The target was a DUF4232 domain-containing protein from Jatrophihabitans sp., possibly a single domain of the full protein. Its binding site was a surface of strands and adjoining loops, faced by a three-helix minibinder of 63 residues.

Target sequence: MSRVSGCATSALTVAALRGSGAAGHQYAFLQFTNKSAKQCSLTGFPGVQLLRGGVLLGKPAARANKPATTVQLAPGRSATARLVGDSTCNAEKSDSIQIYPPNRTEKVVVPLSIRGCPLTIDPVIPS

Starting binder: DEDEEEDRRAFKENPEKAEKALLLQVRFALSDIESAGEGDAPKVRAILEELKEFVRQYLEYAA

In silico complex, binder last:
């Protein structure tokens, strides 16, 4: 049984980093930093939905077929999840992304400009 | 192409942020190789081809 509580959305600073493309794929990285004074953990997959002009763009990201892992975050430490998608579809680009940290129902919206193509989301790993 | 030009512009506008993202791409590619397991050579080769491109981008933009 875990002895460390899961990170509440309010305990996290959430950022999205656009990666450069390769081989017809686009990439982004979602970073979750524990901004609280207490250790907390993150397990599994963020929930993810692109936005443009405040309107949903595309479908929610599908979970990659990878086992979930638990990341322990001391204050100031981070976990990262990767978004991967096809970059060759004709969708317009997002201007933001809404992110639910793993196992949370409270979301954060941050800037991110990537194409609204189908996406997969990896589980978090230690940063 | 238009997406590649945008990527180059992003490196110029904020090299530190772009470098961080590129190093994460490398880290995840290595993780994918570890997960691929024995006997999936085509998958490993595809990951290595993408990793080669990420390394090329890093060397070009960090120069």
């Amino acid at each position: 049984m875990s002895r460390v509580s899961g990170c509440a959305t309010s305990a996290l600073t959430v950022a999205a980093l656009r990666g450069s493309g390769a081989a017809g794929h686009q990439y982004a990285f979602l970073q979750f930093t524990n901004k609280s004074a207490k250790q907390c953990s993150l397990t599994g997959f963020p929930g993810v939905q692109l936005l443009r002009g405040g309107v949903l763009l595309g479908k929610p990201a599908a979970r990659a077929n990878k086992p979930a892992t638990t990341v322990q975050l001391a204050p100031g430490r981070s976990a990262t999840a990767r978004l991967v998608g096809d970059s060759t579809c004709n969708a317009e680009k997002s201007d933001s992304i809404q992110i639910y940290p793993p196992n949370r129902t409270e979301k954060v919206v941050v800037p991110l400009s990537i194409r609204g193509c189908p996406l997969t989301i990896d589980p978090v790993i230690p940063s | 192409d238009e997406d590649e030009e945008e990527d180059r512009r992003a490196f110029k506008e904020n090299p530190e942020k772009a470098e961080k993202a590129l190093l994460l791409q490398v880290r995840f590619a290595l993780s994918d190789i570890e997960s691929a397991g024995e006997g999936d050579a085509p998958k490993v080769r595809a990951i290595l081809e993408e990793l080669k491109e990420f390394v090329r981008q890093y060397l070009e933009y960090a120069a």

Every structure and effect described here came from computation, and none was measured.

The first mutant was Asp3Glu, in the binder's first helix, where aspartate formed salt bridges with target Lys93 and Arg115. Given Asp3Glu, the model expected unaltered binding. Glutamate gave up those bridges and only grazed target Ser87, suggesting that they contributed little.

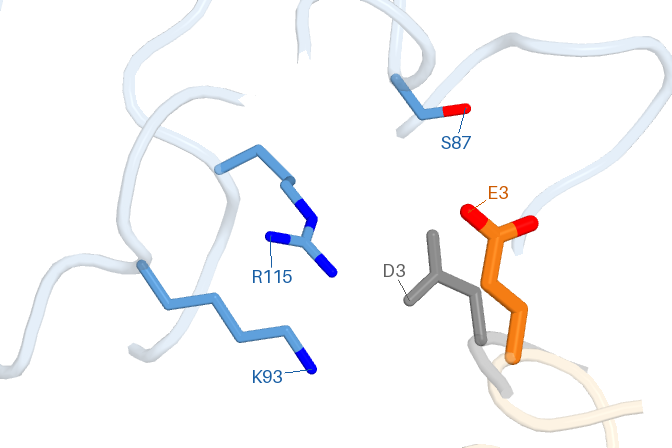
Asp3Glu near target Ser87, Lys93 and Arg115, with the old side chain gray, the new one orange and target residues blue. Each close-up shows one of several predicted models, with close polar atoms joined by dashes; a bond that most other predictions lack is treated as absent in the text.

Glu6Ala shortened a side chain that lay against target Arg18 and paired with Lys93. What it did, in the prediction, was leave binding as it was. Alanine scarcely reached either residue, so this ion pair also seemed dispensable.

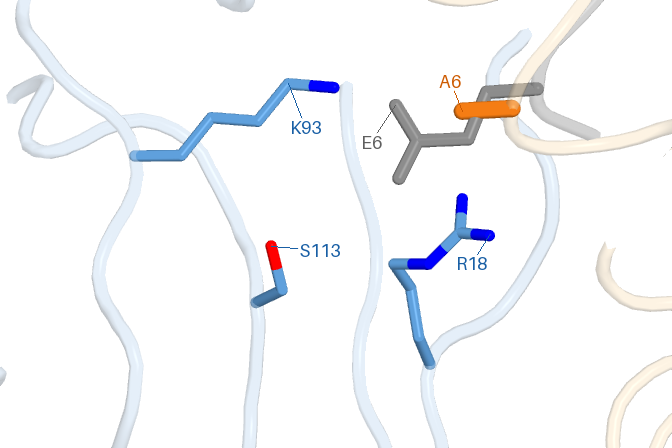
Glu6Ala with target Arg18, Lys93 and Ser113.

In Lys20Arg+Gly37Ser, the second-helix lysine had touched target Leu17 and hydrogen-bonded to Gln31, while the loop glycine had no lasting target contact. Under these edits, predicted affinity hardly moved. Arginine kept the Leu17 contact without the hydrogen bond, and serine stayed clear of the target.

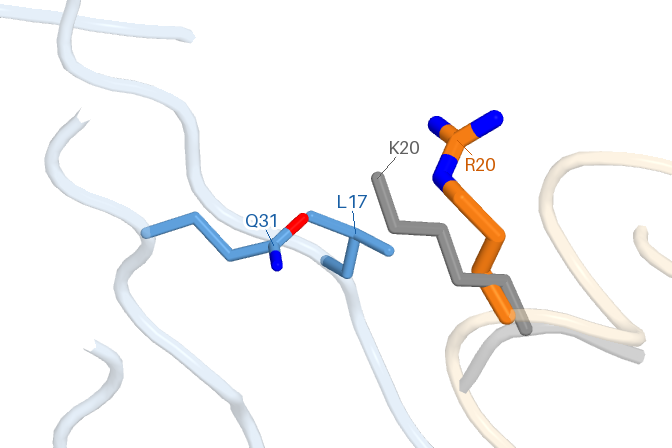
Lys20Arg with target Leu17 and Gln31.

Glu6Asp+Phe28Asp changed the glutamate beside target Arg18 and Lys93, along with a second-helix ring resting on target Phe29, Thr80, Ala81, Arg82 and Ile125. The modelled complex bound less tightly than the running best. The binder adopted a different pose, with Asp6 meeting target Tyr27 and Arg82, and Asp28 pairing with Arg115. Replacing a well-packed ring with a charge was the likely cause, though the edits were not separated.

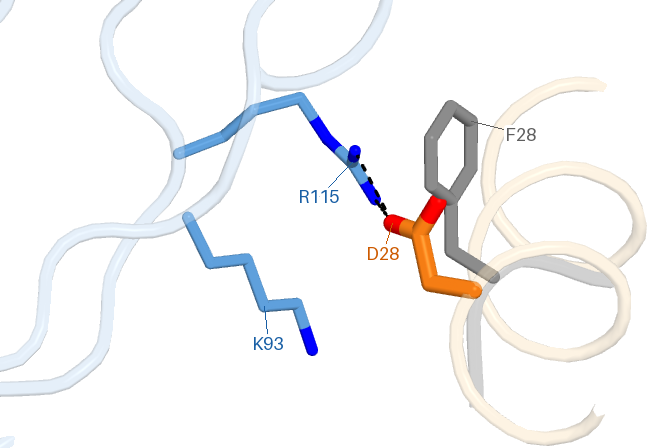
Phe28Asp with target Lys93 and Arg115, the old binder superimposed on the new pose.

Ala21Phe enlarged a second-helix residue that only brushed target Leu17, Arg18, Gly19 and Phe29. The predicted outcome was no real change in binding. The ring settled against target Gly19, Ser20, Tyr27 and Phe29, but binder Asp7 and Gln25 lost hydrogen bonds to the target backbone, perhaps cancelling the benefit.

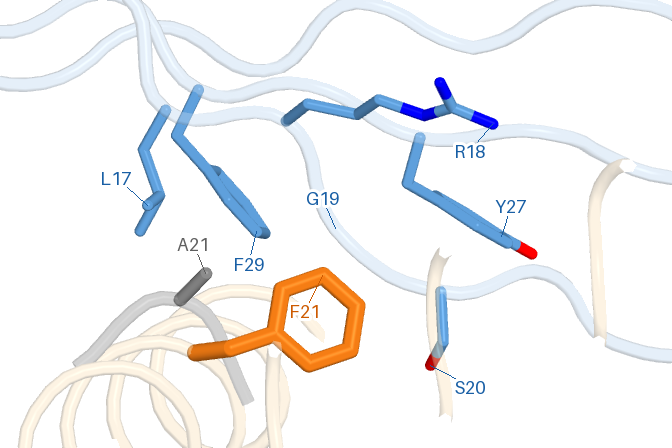
Ala21Phe among target Leu17, Arg18, Gly19, Ser20, Tyr27 and Phe29.

Glu6Leu+Lys20Asn replaced the partner of target Arg18 and Lys93 and the partner of Leu17 and Gln31. Given this pair, the model expected much the same binding. Leucine still lay against Arg18 and asparagine made no steady contact, so neither original charge appeared essential.

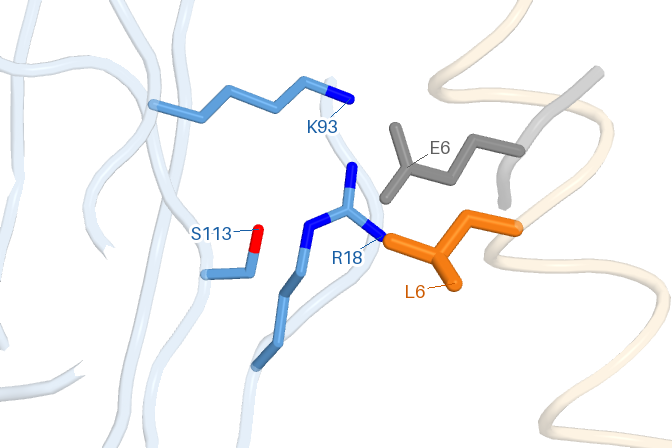
Glu6Leu with target Arg18, Lys93 and Ser113.

Asp7Pro altered a first-helix residue that paired with target Arg18, touched Ser20 and hydrogen-bonded to the Gly21 backbone. This edit basically left computed binding where it was. Proline only skimmed Arg18, implying that the aspartate's polar contacts brought little net benefit.

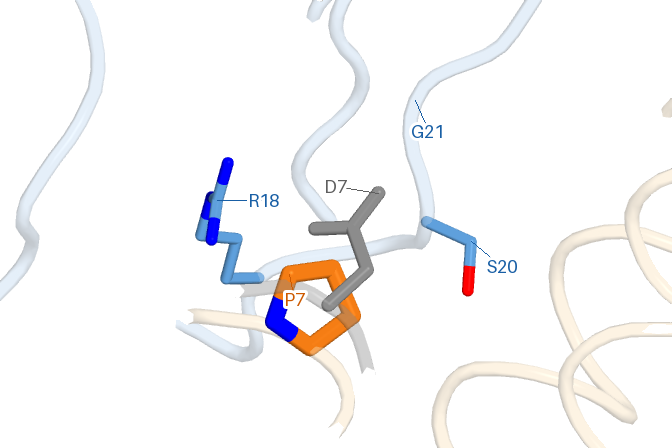
Asp7Pro with target Arg18, Ser20 and Gly21.

Phe11Trp enlarged a first-helix ring that just reached target Ser20. Under Phe11Trp, predicted affinity moved upward, and this mutant became the running best. Tryptophan rested against Ser20 while binder Asp7 lost its contact there. The larger ring probably covered this loop more fully.

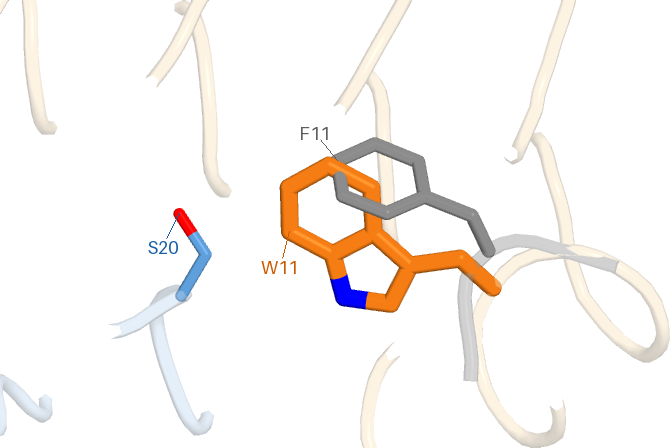
Phe11Trp beside target Ser20.

Phe54Leu, made on the Trp11 design, removed a third-helix ring lying against target Ser20, Ala22 and Tyr27. The complex was predicted to bind about as tightly as the running best. Leucine kept only a glancing contact with Ser20, so the ring's packing was either minor or offset by shifts elsewhere.

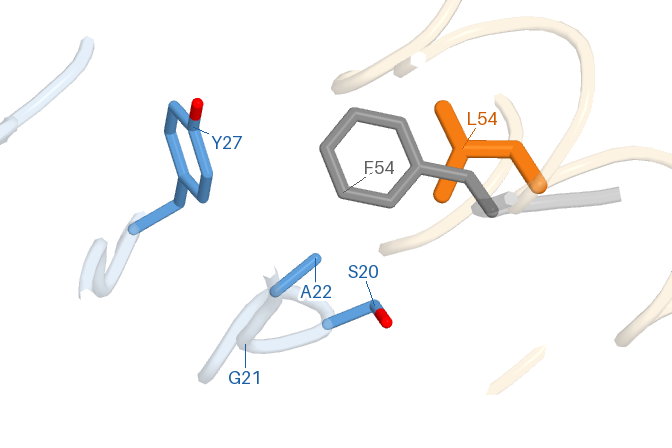
Phe54Leu with target Ser20, Gly21, Ala22 and Tyr27.

Leu23Arg changed a second-helix residue with no stable target contact. The computed outcome was essentially unchanged binding. Arginine made no lasting contact either, as suited a position outside the interface.

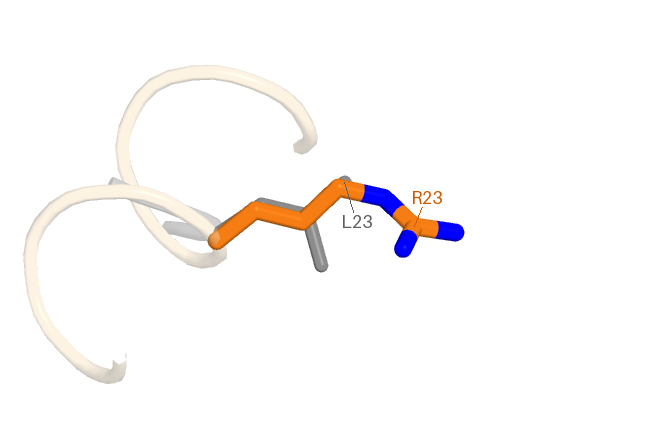
Leu23Arg, with no target residue near enough to draw.

Gln25Met+Arg27Trp changed neighbours on the second helix. Glutamine had hydrogen-bonded to the target's Ser20 backbone and touched its Tyr27 and Phe29, while arginine bonded to the Pro126 backbone. Given these edits, the model expected diminished binding. Tryptophan kept the Pro126 bond and methionine the aromatic contacts, but binder positions 25 and 57 no longer bonded to Ser20. That loss may have mattered, although neither edit was tested alone.

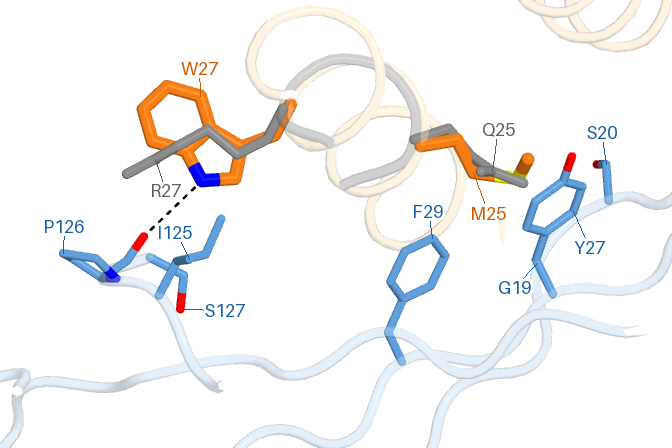
Gln25Met+Arg27Trp with target Ser20, Tyr27, Phe29 and Pro126.

Arg27Tyr+Glu50Phe replaced the same arginine and a third-helix glutamate that touched target Ala22 and hydrogen-bonded to target His25 and Tyr27. What the pair did was reduce predicted binding. Tyrosine kept the Pro126 bond and met target Ile125, while phenylalanine lay on Ala22 and Ala23 without the glutamate's hydrogen bonds. Losing those bonds was a plausible cause, but so was an aromatic ring at binder position 27, a feature shared with the previous mutant.

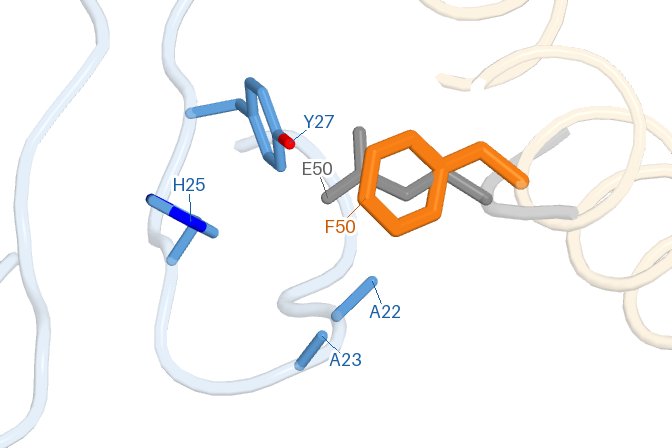
Glu50Phe with target Ala22, Ala23, His25 and Tyr27.

Gln25His+Phe54His changed the glutamine contacting target Ser20, Tyr27 and Phe29 and the ring contacting Ser20, Ala22 and Tyr27. Under these edits, modelled affinity rose, giving a new running best. Both histidines preserved the earlier contacts and added hydrogen bonds to the Ser20 side chain, displacing binder Gln57 from that role. Binder His25 also reached target Gly19. Compact rings able to both pack and hydrogen-bond seemed to suit this loop, though the credit could not be divided.

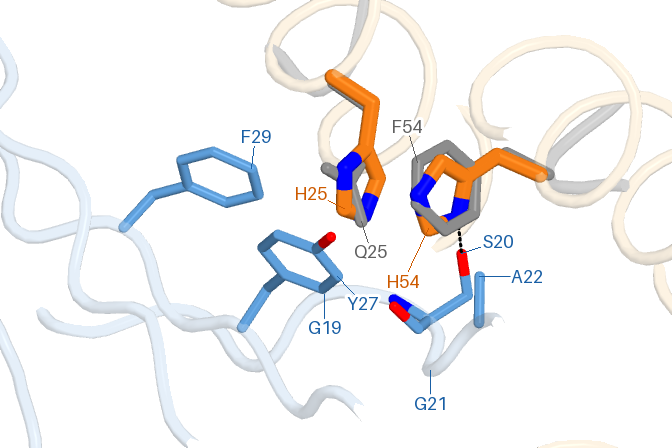
Gln25His+Phe54His with target Gly19, Ser20, Ala22, Tyr27 and Phe29.

Pro42Ala, made on the design carrying Trp11, His25 and His54, changed a third-helix residue that did not engage the target. The modelled complex bound about as tightly as the running best. Alanine likewise stayed out of the interface.

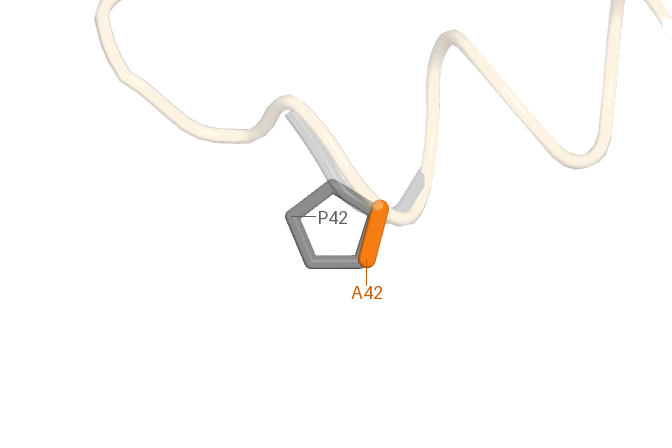
Pro42Ala, with no target residue close enough to show.

His25Tyr replaced the binder ring that nestled against target Gly19, Tyr27 and Phe29 and bonded to the backbone and side chain of Ser20. The predicted outcome was a large loss of binding. Tyrosine retained the backbone bond and aromatic contacts but lost Gly19 and the side-chain bond. The longer ring probably fitted poorly, and Gln57 resuming its bond to Ser20 did not compensate.

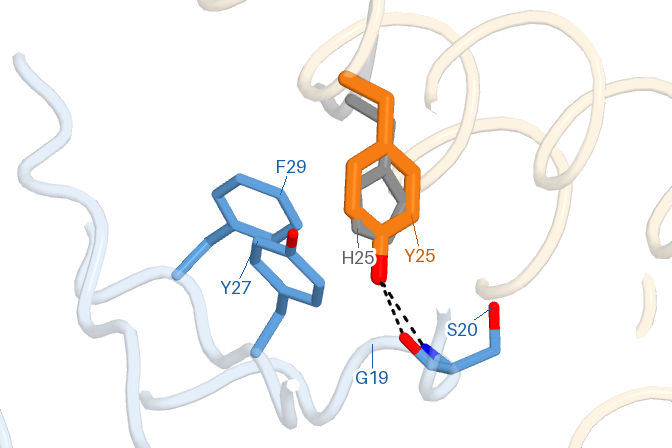
His25Tyr with target Gly19, Ser20, Tyr27 and Phe29.

Asp32Tyr changed a second-helix carboxylate that paired with target Lys66 and Arg82 while lying near the like-charged Asp122. Given Asp32Tyr, the model expected greatly diminished binding. Tyrosine merely leaned on Lys66. These salt bridges apparently mattered far more than any relief from repulsion.

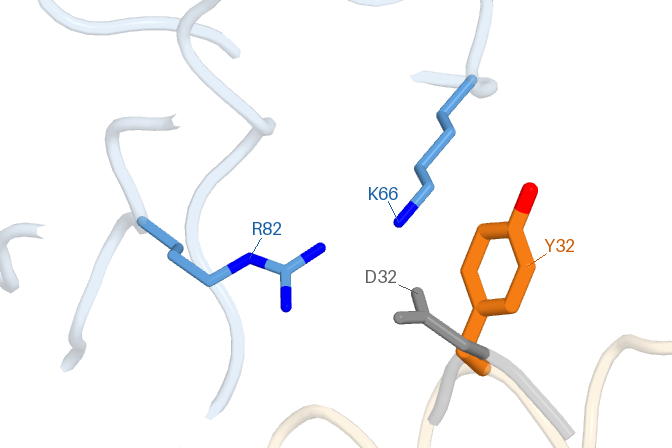
Asp32Tyr with target Lys66 and Arg82.

His25Trp+Phe28Arg replaced the histidine at target Ser20 and the ring spanning target Phe29, Thr80, Ala81, Arg82 and Ile125. Together they sharply reduced predicted binding. Tryptophan touched target Tyr27, Phe29 and Arg82 but made no bond to Ser20. Arginine paired with target Asp122 and bonded to the Pro123 backbone, yet left Phe29, Thr80 and Ala81 and brought positive charge near Lys66 and Arg82. Either edit could have been responsible.

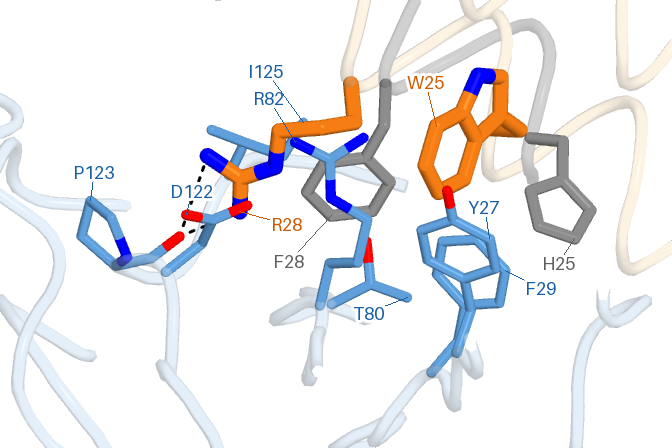
His25Trp+Phe28Arg with target Tyr27, Phe29, Arg82, Asp122, Pro123 and Ile125.

Asp7Leu changed an aspartate whose contact in the running best was a salt bridge to target Arg18. Under Asp7Leu, predicted affinity moved upward, and the edit was kept. Leucine lay against Arg18 and Ser20, while the binder's Asp3 gained a backbone hydrogen bond to Arg18 and its His54 reached target Gly21. Since proline had lost the same bridge without benefit, the gain likely came from leucine's packing.

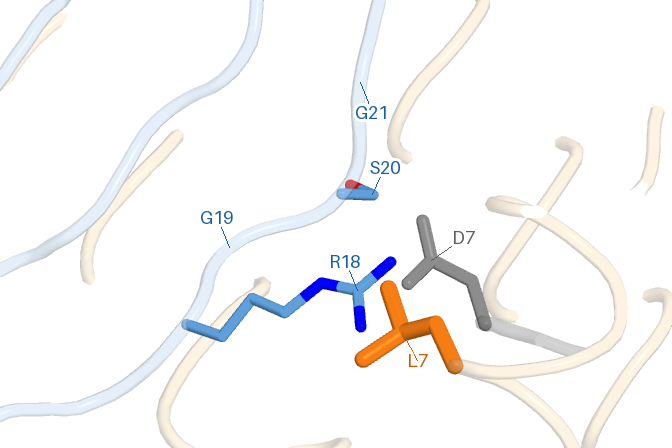
Asp7Leu with target Arg18, Gly19, Ser20 and Gly21.

The best design overall was therefore Asp7Leu+Phe11Trp+Gln25His+Phe54His. It was predicted to bind far better than the start, with a confidently modelled interface.

Final binder: DEDEEELRRAWKENPEKAEKALLLHVRFALSDIESAGEGDAPKVRAILEELKEHVRQYLEYAA

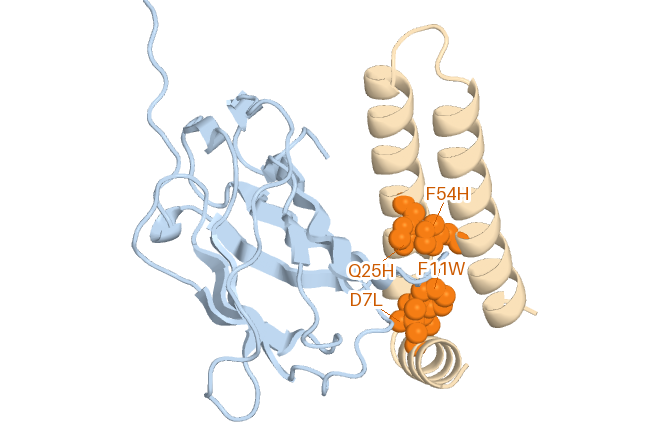
The final complex, with the target pale blue, the binder pale orange and the side chains that differ from the start as orange spheres.

The predictions favored a binder that closely surrounded the target's Ser20 loop, with leucine at binder position 7, tryptophan at 11 and histidines at 25 and 54. Position 25 seemed to need a compact hydrogen-bonding side chain, whereas 54 was more forgiving. On the neighbouring surface, they favored keeping binder Phe28 on the patch around target Phe29 and Ile125, and binder Asp32 against target Lys66 and Arg82. Binder Arg27 and Glu50 also looked worth retaining, though the evidence came only from paired edits. Binder positions 3, 6, 20, 21, 23, 37 and 42 tolerated the changes tried. The predictions argued most clearly against a larger ring at 25 or trading the charge at 32 for a ring, and more tentatively against a charge at 28 or aromatic residues at 27 and 50.